# Side-chain changes in a minibinder against a Clostridium perfringens PemK/MazF toxin

The binder covers a surface of the target where a helix bearing methionine, leucine and phenylalanine lies beside strands and polar loops. The target is a PemK/MazF family toxin from a type II toxin-antitoxin system of Clostridium perfringens.

Target sequence: MARKIDTRFKRGDVLLIDLGQEVKGSEQKGKRPCVVISNNRGNGFSPVLTVLSITSQQKAAIPTHVEIEKSLENGLTYDKSLVLAEQVRTISKERVIRKFGTLSEDDMQKVDKAIMKSLFN

Starting binder, a helical design of 70 residues: DEEDEDEKIFKKLEKEFEKIIKEFAEDEDESKEDLQRKMVHAMIDFMTEYGMGFDEVKPALRKVAKKFLQ

Predicted starting complex, target first:
Amino acid sequence: MARKIDTRFKRGDVLLIDLGQEVKGSEQKGKRPCVVISNNRGNGFSPVLTVLSITSQQKAAIPTHVEIEKSLENGLTYDKSLVLAEQVRTISKERVIRKFGTLSEDDMQKVDKAIMKSLFN
Amino acid sequence: DEEDEDEKIFKKLEKEFEKIIKEFAEDEDESKEDLQRKMVHAMIDFMTEYGMGFDEVKPALRKVAKKFLQ
Repeated sequence: MARKIDTRFKRGDVLLIDLGQEVKGSEQKGKRPCVVISNNRGNGFSPVLTVLSITSQQKAAIPTHVEIEKSLENGLTYDKSLVLAEQVRTISKERVIRKFGTLSEDDMQKVDKAIMKSLFN
Repeated sequence: DEEDEDEKIFKKLEKEFEKIIKEFAEDEDESKEDLQRKMVHAMIDFMTEYGMGFDEVKPALRKVAKKFLQ
């Protein structure tokens, strides 16, 4: 069976995703904005995406939380949001509801550093 | 022994990490930050390709990091 390249998603995309109703500690649930951190090859061929949750709630200032300001390009509605780099999720593309926009390269570099701190801290 | 598919995937990931570390040792211009970034990206690529969760791959990353990065 020949695979088709899926062009809907790329690294940095901000998507509304249904994370489900399961609650484990401080994990995010329900329909939430998330940022795609998987690369474009995986995004084209895999049935899943690897994402980080985004919240508008104020949380402790720690190195794995990245503050993002809303912009026309990223489509976020609150003035400030946090990307939670410690909450890495691999989710089915079927859970994606819609696309809000895309984070800037500068913001994605901050996200990369936060993921590294989560893993190598 | 019948869960060997996951073990085979973990060994592929560890082999990829070892390749990245070997290339880092051979490249005088590459920083430790660049090495860590490559390892994170490889981990994310494997999670996406094989549908693995973060908790499943994190031990493999840390096992190789402990062995080589100290």

Every structure and binding outcome here comes from prediction, and none from measurement. Each variant is built on the current lead, initially the starting design, and compared with it. All changes are to the binder.

## Glutamate 2 to lysine, serine 31 to threonine and phenylalanine 68 to tyrosine

These residues lie in the first helix, a loop and the third helix, respectively, and none has a steady target contact. The changes are predicted to be harmless but no help, and are not kept. The replacements also stay off the target, which probably explains the tie.

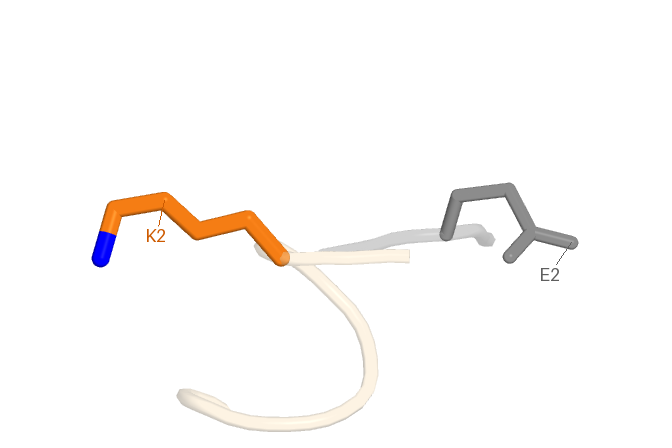
Glutamate 2 to lysine, with the old side chain gray and the new one orange; target residues, blue in other close-ups, are too distant to appear. Dashes in these pictures mark polar contacts in a single prediction; the text goes by what most predictions agree on, which may be fewer bonds.

## Glutamate 33 to lysine, glutamine 36 to aspartate and leucine 61 to alanine

In the second helix, Glu33 rests on target Met116, and Gln36 on Met116 and Phe120. Leu61, in the third, meets target Leu119 and Phe120. The variant scores level with the current lead, which stays. Lys33 moves to target Gln109, Asp36 lies against Asp112 and Met116, and Ala61 retains only Leu119. Binder Val40 loses much of its packing while Met39, Met43 and Phe54 gain some, so gains may offset losses.

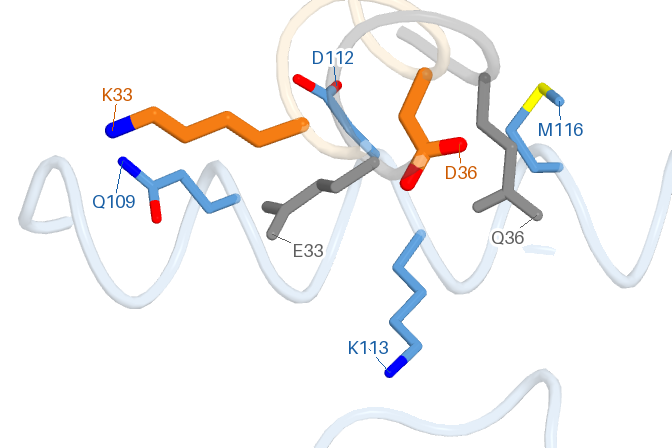
Glutamine 36 to aspartate and glutamate 33 to lysine, beside target Gln109, Asp112, Lys113 and Met116.

## Histidine 41 to tyrosine, glycine 53 to histidine and leucine 61 to phenylalanine

His41, in the second helix, grazes target Arg11 and Asp112, and loop residue Gly53 grazes Thr90. Leu61 sits against target Leu119 and Phe120. The calculation has no preference, and the changes are dropped. Tyr41 packs against target Arg11 and hydrogen-bonds to Asp112, His53 remains marginal, and Phe61 keeps the leucine's partners. Added contact evidently need not improve a prediction.

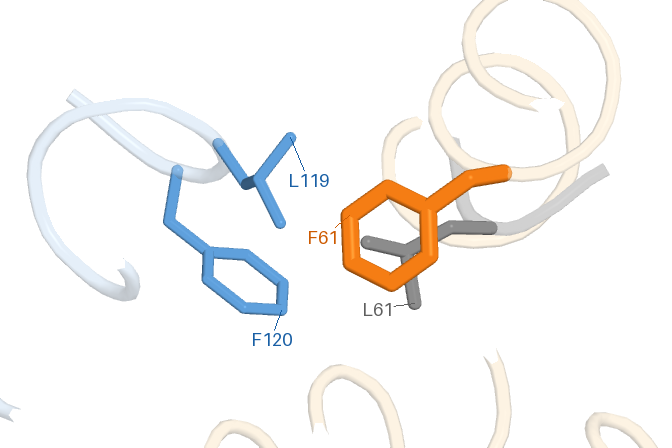
Leucine 61 to phenylalanine, with target Leu119 and Phe120.

## Methionine 43 to glutamate, methionine 47 to glutamate and arginine 62 to aspartate

From the second helix, Met43 touches target Leu119 and Met47 touches Val88, while Arg62 in the third brushes Ser118 and Leu119. This variant is strongly disfavored by the calculation. No reliable complex emerges. Burying carboxylates against hydrophobic residues is a likely cost, although the individual effects cannot be separated.

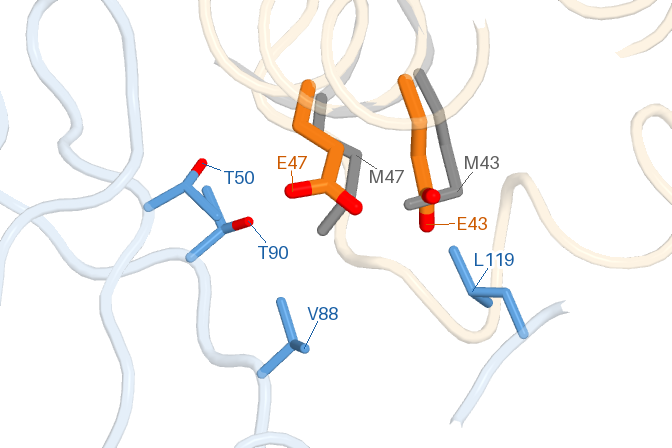
Methionines 43 and 47 to glutamate, laid onto the earlier pose near target Thr50, Val88, Thr90 and Leu119.

## Phenylalanine 17 to leucine, valine 40 to threonine and lysine 58 to glutamate

Phe17, in the first helix, is away from the interface. Val40 sits among target Ile115, Met116, Leu119 and Phe120, and Lys58 leans on Leu119 from the third helix. The variant is a better predicted binder and becomes the current lead. Thr40 keeps the valine's partners except Phe120, Leu17 and Glu58 have no steady target contact, and binder Ile44 now reaches target Ile115. Threonine's valine-like shape may preserve the fit, but the contacts do not explain the gain.

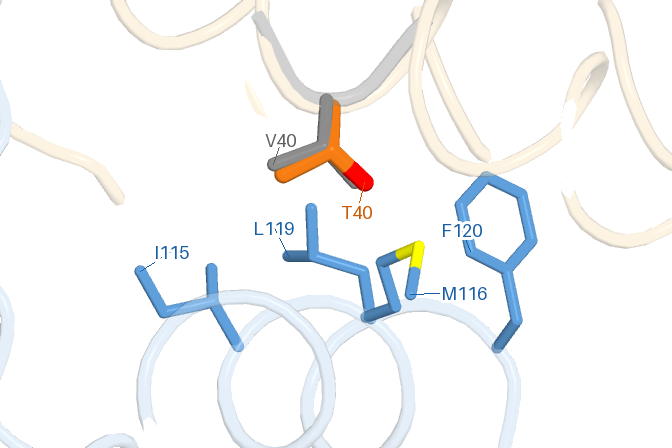
Valine 40 to threonine, among target Ile115, Met116, Leu119 and Phe120.

## Aspartate 45 to threonine

Asp45, in the second helix, hydrogen-bonds to target Asn39. The change is predicted to be harmful and is discarded. Thr45 still makes that bond, but binder His41 loses the one it now makes to target Asp112. A carboxylate may be the better acceptor here, or may help position the histidine a turn away.

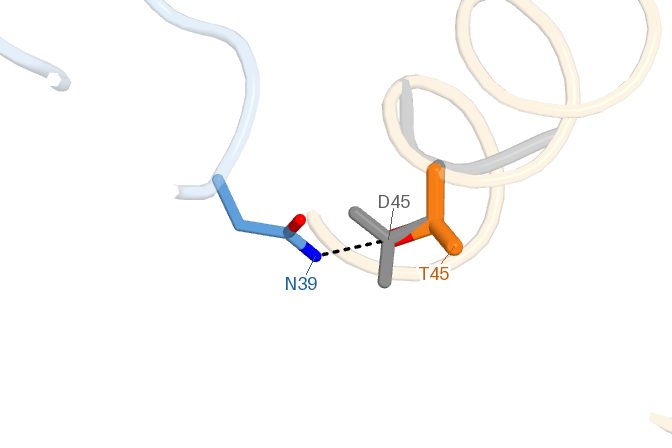
Aspartate 45 to threonine, next to target Asn39.

## Methionine 47 to phenylalanine

Met47 lies against Val88 on a target strand. With phenylalanine, the design scores far below the current lead, and the model cannot place it with confidence. Given the earlier glutamate variant, the site plausibly needs a side chain that is both nonpolar and flexible enough to fit a confined space.

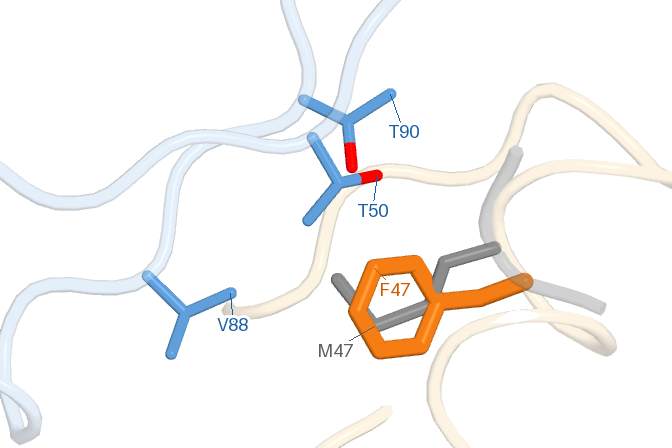
Methionine 47 to phenylalanine, near target Thr50, Val88 and Thr90.

## Phenylalanine 54 to valine

Phe54, in the third helix, contacts target Leu119. The change is computed to be neutral and is not retained. Val54 hardly reaches the leucine, suggesting that the ring's contact contributes little.

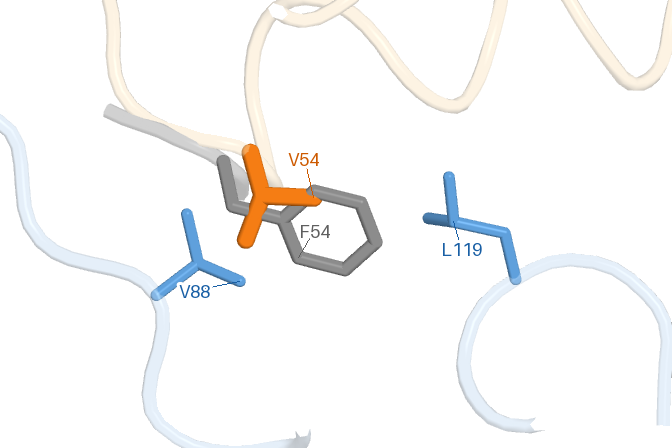
Phenylalanine 54 to valine, with target Val88 and Leu119.

## Arginine 37 to isoleucine, methionine 39 to leucine and leucine 61 to serine

In the second helix, Arg37 forms a salt bridge with target Asp112 and lies along Met116, while Met39 touches Phe120. Leu61 meets target Leu119 and Phe120. The combination is computed to be highly unfavorable, with no dependable binding arrangement. Removing the charge pair and putting a hydroxyl in a hydrophobic patch may both contribute.

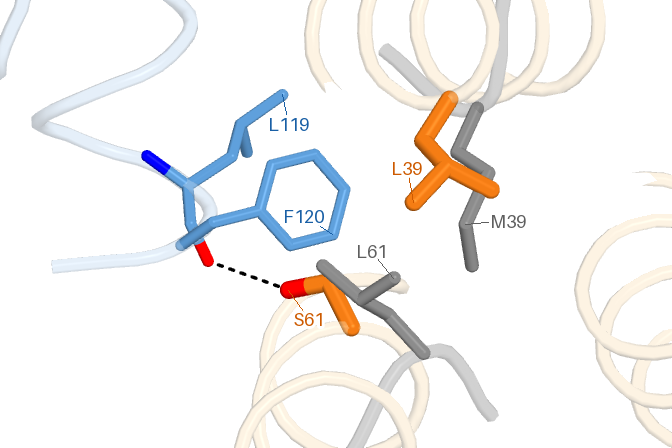
Leucine 61 to serine and methionine 39 to leucine, beside target Leu119 and Phe120.

## Methionine 39 to isoleucine, isoleucine 44 to valine and glycine 53 to serine

Met39 touches target Phe120, and Gly53 skims Thr90. Ile44, in the second helix, nestles among target Ile37, Ser38, Thr50 and Ile115. The result is a much poorer predicted binder whose placement is uncertain. The shorter valine could leave a central cavity, though either other change might be responsible.

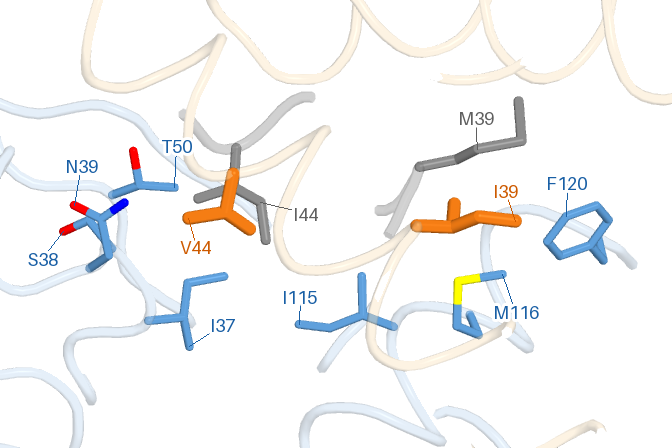
Isoleucine 44 to valine and methionine 39 to isoleucine, with target Ile37, Ser38, Thr50, Ile115 and Phe120.

## Phenylalanine 10 to leucine

Phe10, in the first helix, has no steady contact with the target. The change is favored by the calculation and enters the current lead. Leu10 is also off the interface, yet binder Met43 regains target Leu119 and Thr40 leaves Met116. The benefit is presumably indirect, perhaps through the packing of the binder's own helices.

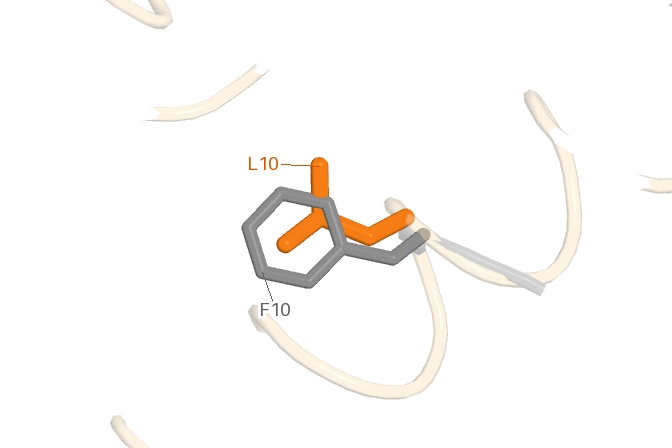
Phenylalanine 10 to leucine, with no target residue near enough to draw.

## Glutamate 49 to lysine, methionine 52 to leucine and phenylalanine 54 to glycine

Glu49, in the second helix, is clear of the target. Loop residue Met52 makes a backbone hydrogen bond to target Thr90, and Phe54 now touches Val88 and Leu119. The variant scores about the same, leaving the current lead in place. Lys49 stays clear, and Leu52 keeps the bond, which needs no particular side chain. Gly54 only brushes target Val88, but binder Met47 and Glu58 gain packing that may compensate.

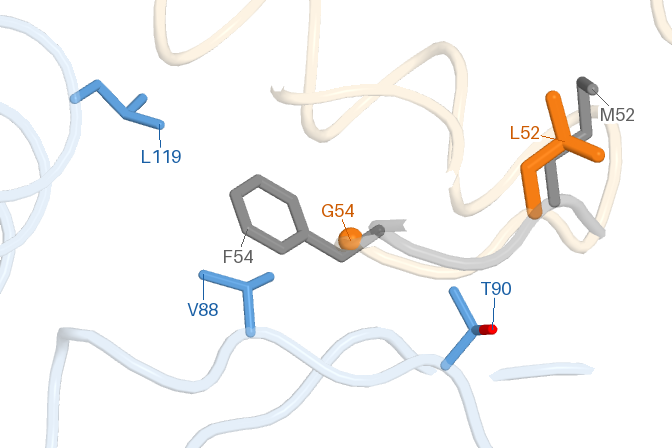
Phenylalanine 54 to glycine and methionine 52 to leucine, near target Val88, Thr90 and Leu119.

## Arginine 62 to asparagine

Arg62 now lies against target Leu119 and hydrogen-bonds to its backbone. The calculation disfavors the change, so arginine stays. Asn62 makes no steady target contact, and binder Met43 and Leu61 also lose Leu119. Asparagine is probably too short to secure this end of the target helix.

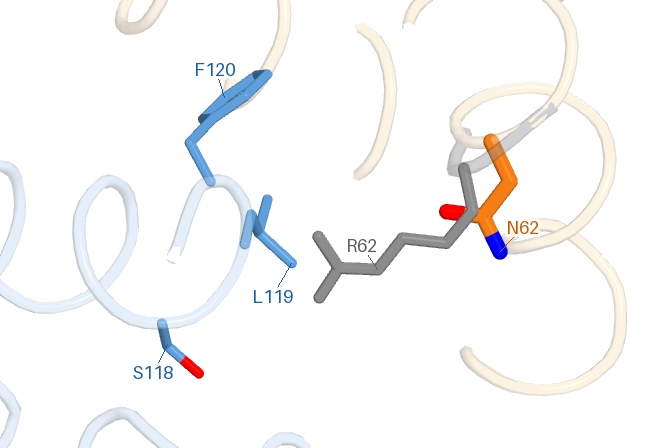
Arginine 62 to asparagine, beside target Ser118, Leu119 and Phe120.

## Glutamate 33 to serine, glutamine 36 to asparagine and arginine 62 to alanine

Glu33 grazes target Lys113 and Met116, Gln36 covers Met116 and Phe120, and Arg62 holds Leu119. The variant scores well below the current lead and yields no trustworthy complex. Losing the arginine is a reasonable suspect, since that was unfavorable alone, and the other shortened side chains may add to the cost.

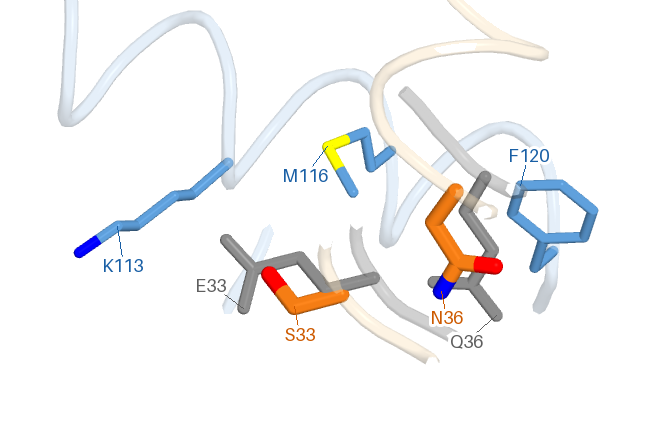
Glutamine 36 to asparagine and glutamate 33 to serine, with target Lys113, Met116 and Phe120.

## Glutamate 33 to methionine, glutamine 36 to valine and leucine 69 to methionine

Glu33 and Gln36 again start beside target Met116, while Leu69, near the binder's end, has no steady partner on the target. These changes are predicted to be very harmful, and no convincing complex forms. Branched valine may suit this helical position poorly, but shortening alone is an inadequate explanation, because a variant with Asp36 was tolerated.

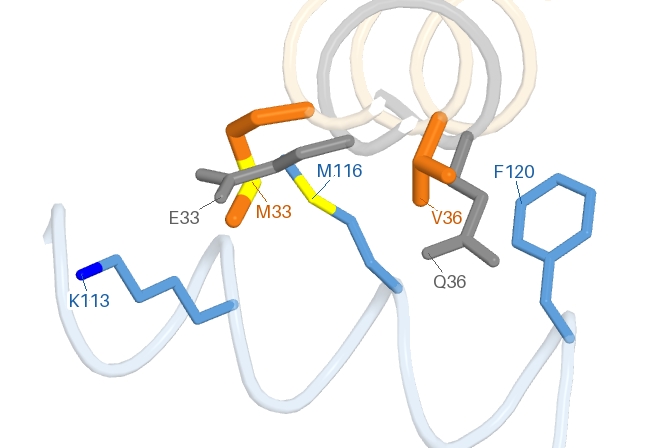
Glutamine 36 to valine and glutamate 33 to methionine, near target Lys113, Met116 and Phe120.

## Glycine 51 to valine, leucine 61 to tyrosine and arginine 62 to leucine

Loop residue Gly51 lightly touches target Val48 and Thr90. Leu61 meets target Leu119 and Phe120, and Arg62 bonds to the Leu119 backbone. The set is computed to be markedly unfavorable. Val51 packs against target Pro47 and Val48, Tyr61 takes up a bond to the Leu119 backbone while touching Phe120, and binder Glu49 pairs with target Arg41. Leu62 loses contact, however, and the new interactions apparently cannot offset the missing arginine or any strain from added bulk.

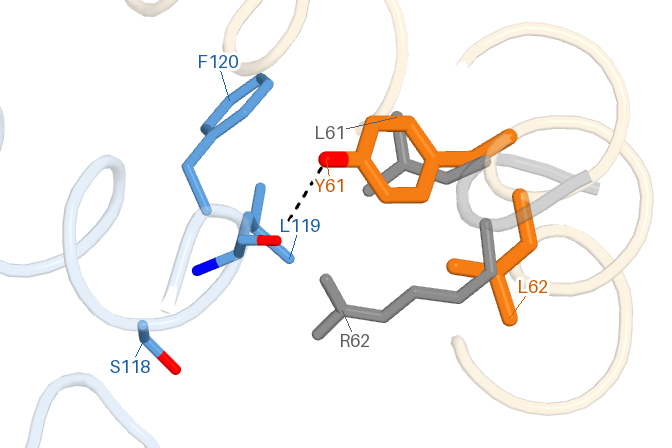
Leucine 61 to tyrosine and arginine 62 to leucine, beside target Ser118, Leu119 and Phe120.

## Glutamate 2 to lysine, alanine 42 to threonine and glycine 51 to alanine

Glu2 and the second helix's Ala42 lack steady target contacts, and Gly51 skims target Val48 and Thr90. The variant scores above the current lead and replaces it. Lys2 and Thr42 remain off the target, while Ala51 settles against target Val48. Its methyl may fill a small gap, though no variant tests that change alone.

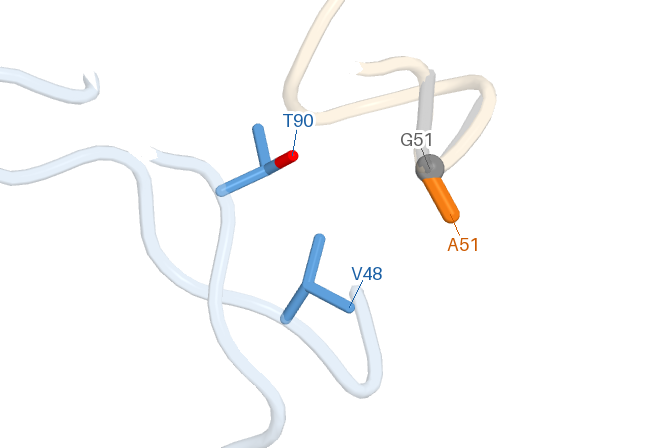
Glycine 51 to alanine, with target Val48 and Thr90.

## The final design and what the target asks of a binder

This last variant is the best overall, a far better predicted binder than the start, with a confidently modelled interface. It carries Lys2, Leu10, Leu17, Thr40, Thr42, Ala51 and Glu58.

Final sequence: DKEDEDEKILKKLEKELEKIIKEFAEDEDESKEDLQRKMTHTMIDFMTEYAMGFDEVEPALRKVAKKFLQ

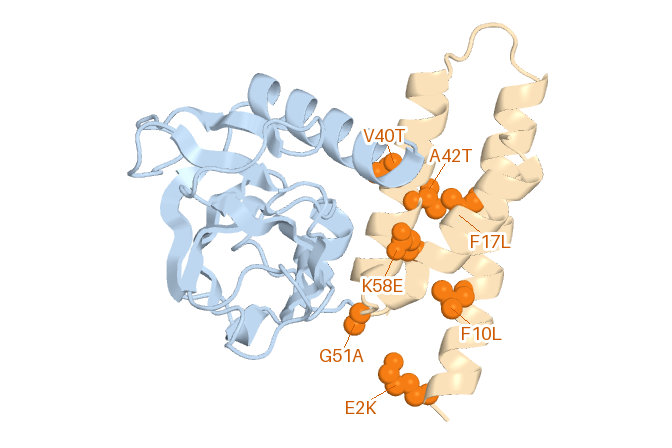
The final complex, with the target pale blue, the binder pale orange and the changed side chains as orange spheres.

The predictions favor nonpolar packing from the binder's second helix: flexible Met47 on target Val88, Ile44 against Ile37, Ser38 and Thr50, Met43 on Leu119, and Met39 on Phe120. Compact Thr40 fits against target Ile115 and Leu119, while Gln36, Arg37 and Leu61 cover more of that helix. Alanine suits position 51, and position 54 tolerates much smaller residues.

Polar contacts complete the modelled interface, with binder Asp45 bonding to target Asn39, His41 to Asp112, Thr48 to Ser46 and Thr50, and Asp55 pairing with Lys24. Binder position 52 holds target Thr90 through a backbone bond. Arginine is favored at position 62, where every variant replacing it scores lower, although it is not among the final model's steady contacts.

The calculations argue against phenylalanine at 47, threonine at 45 and asparagine at 62. Less certainly, because the changes come in groups, they discourage charges at 43 and 47 and a smaller residue at 44. They also reward leucine at position 10, away from the target, so the binder's own packing deserves attention alongside its interface.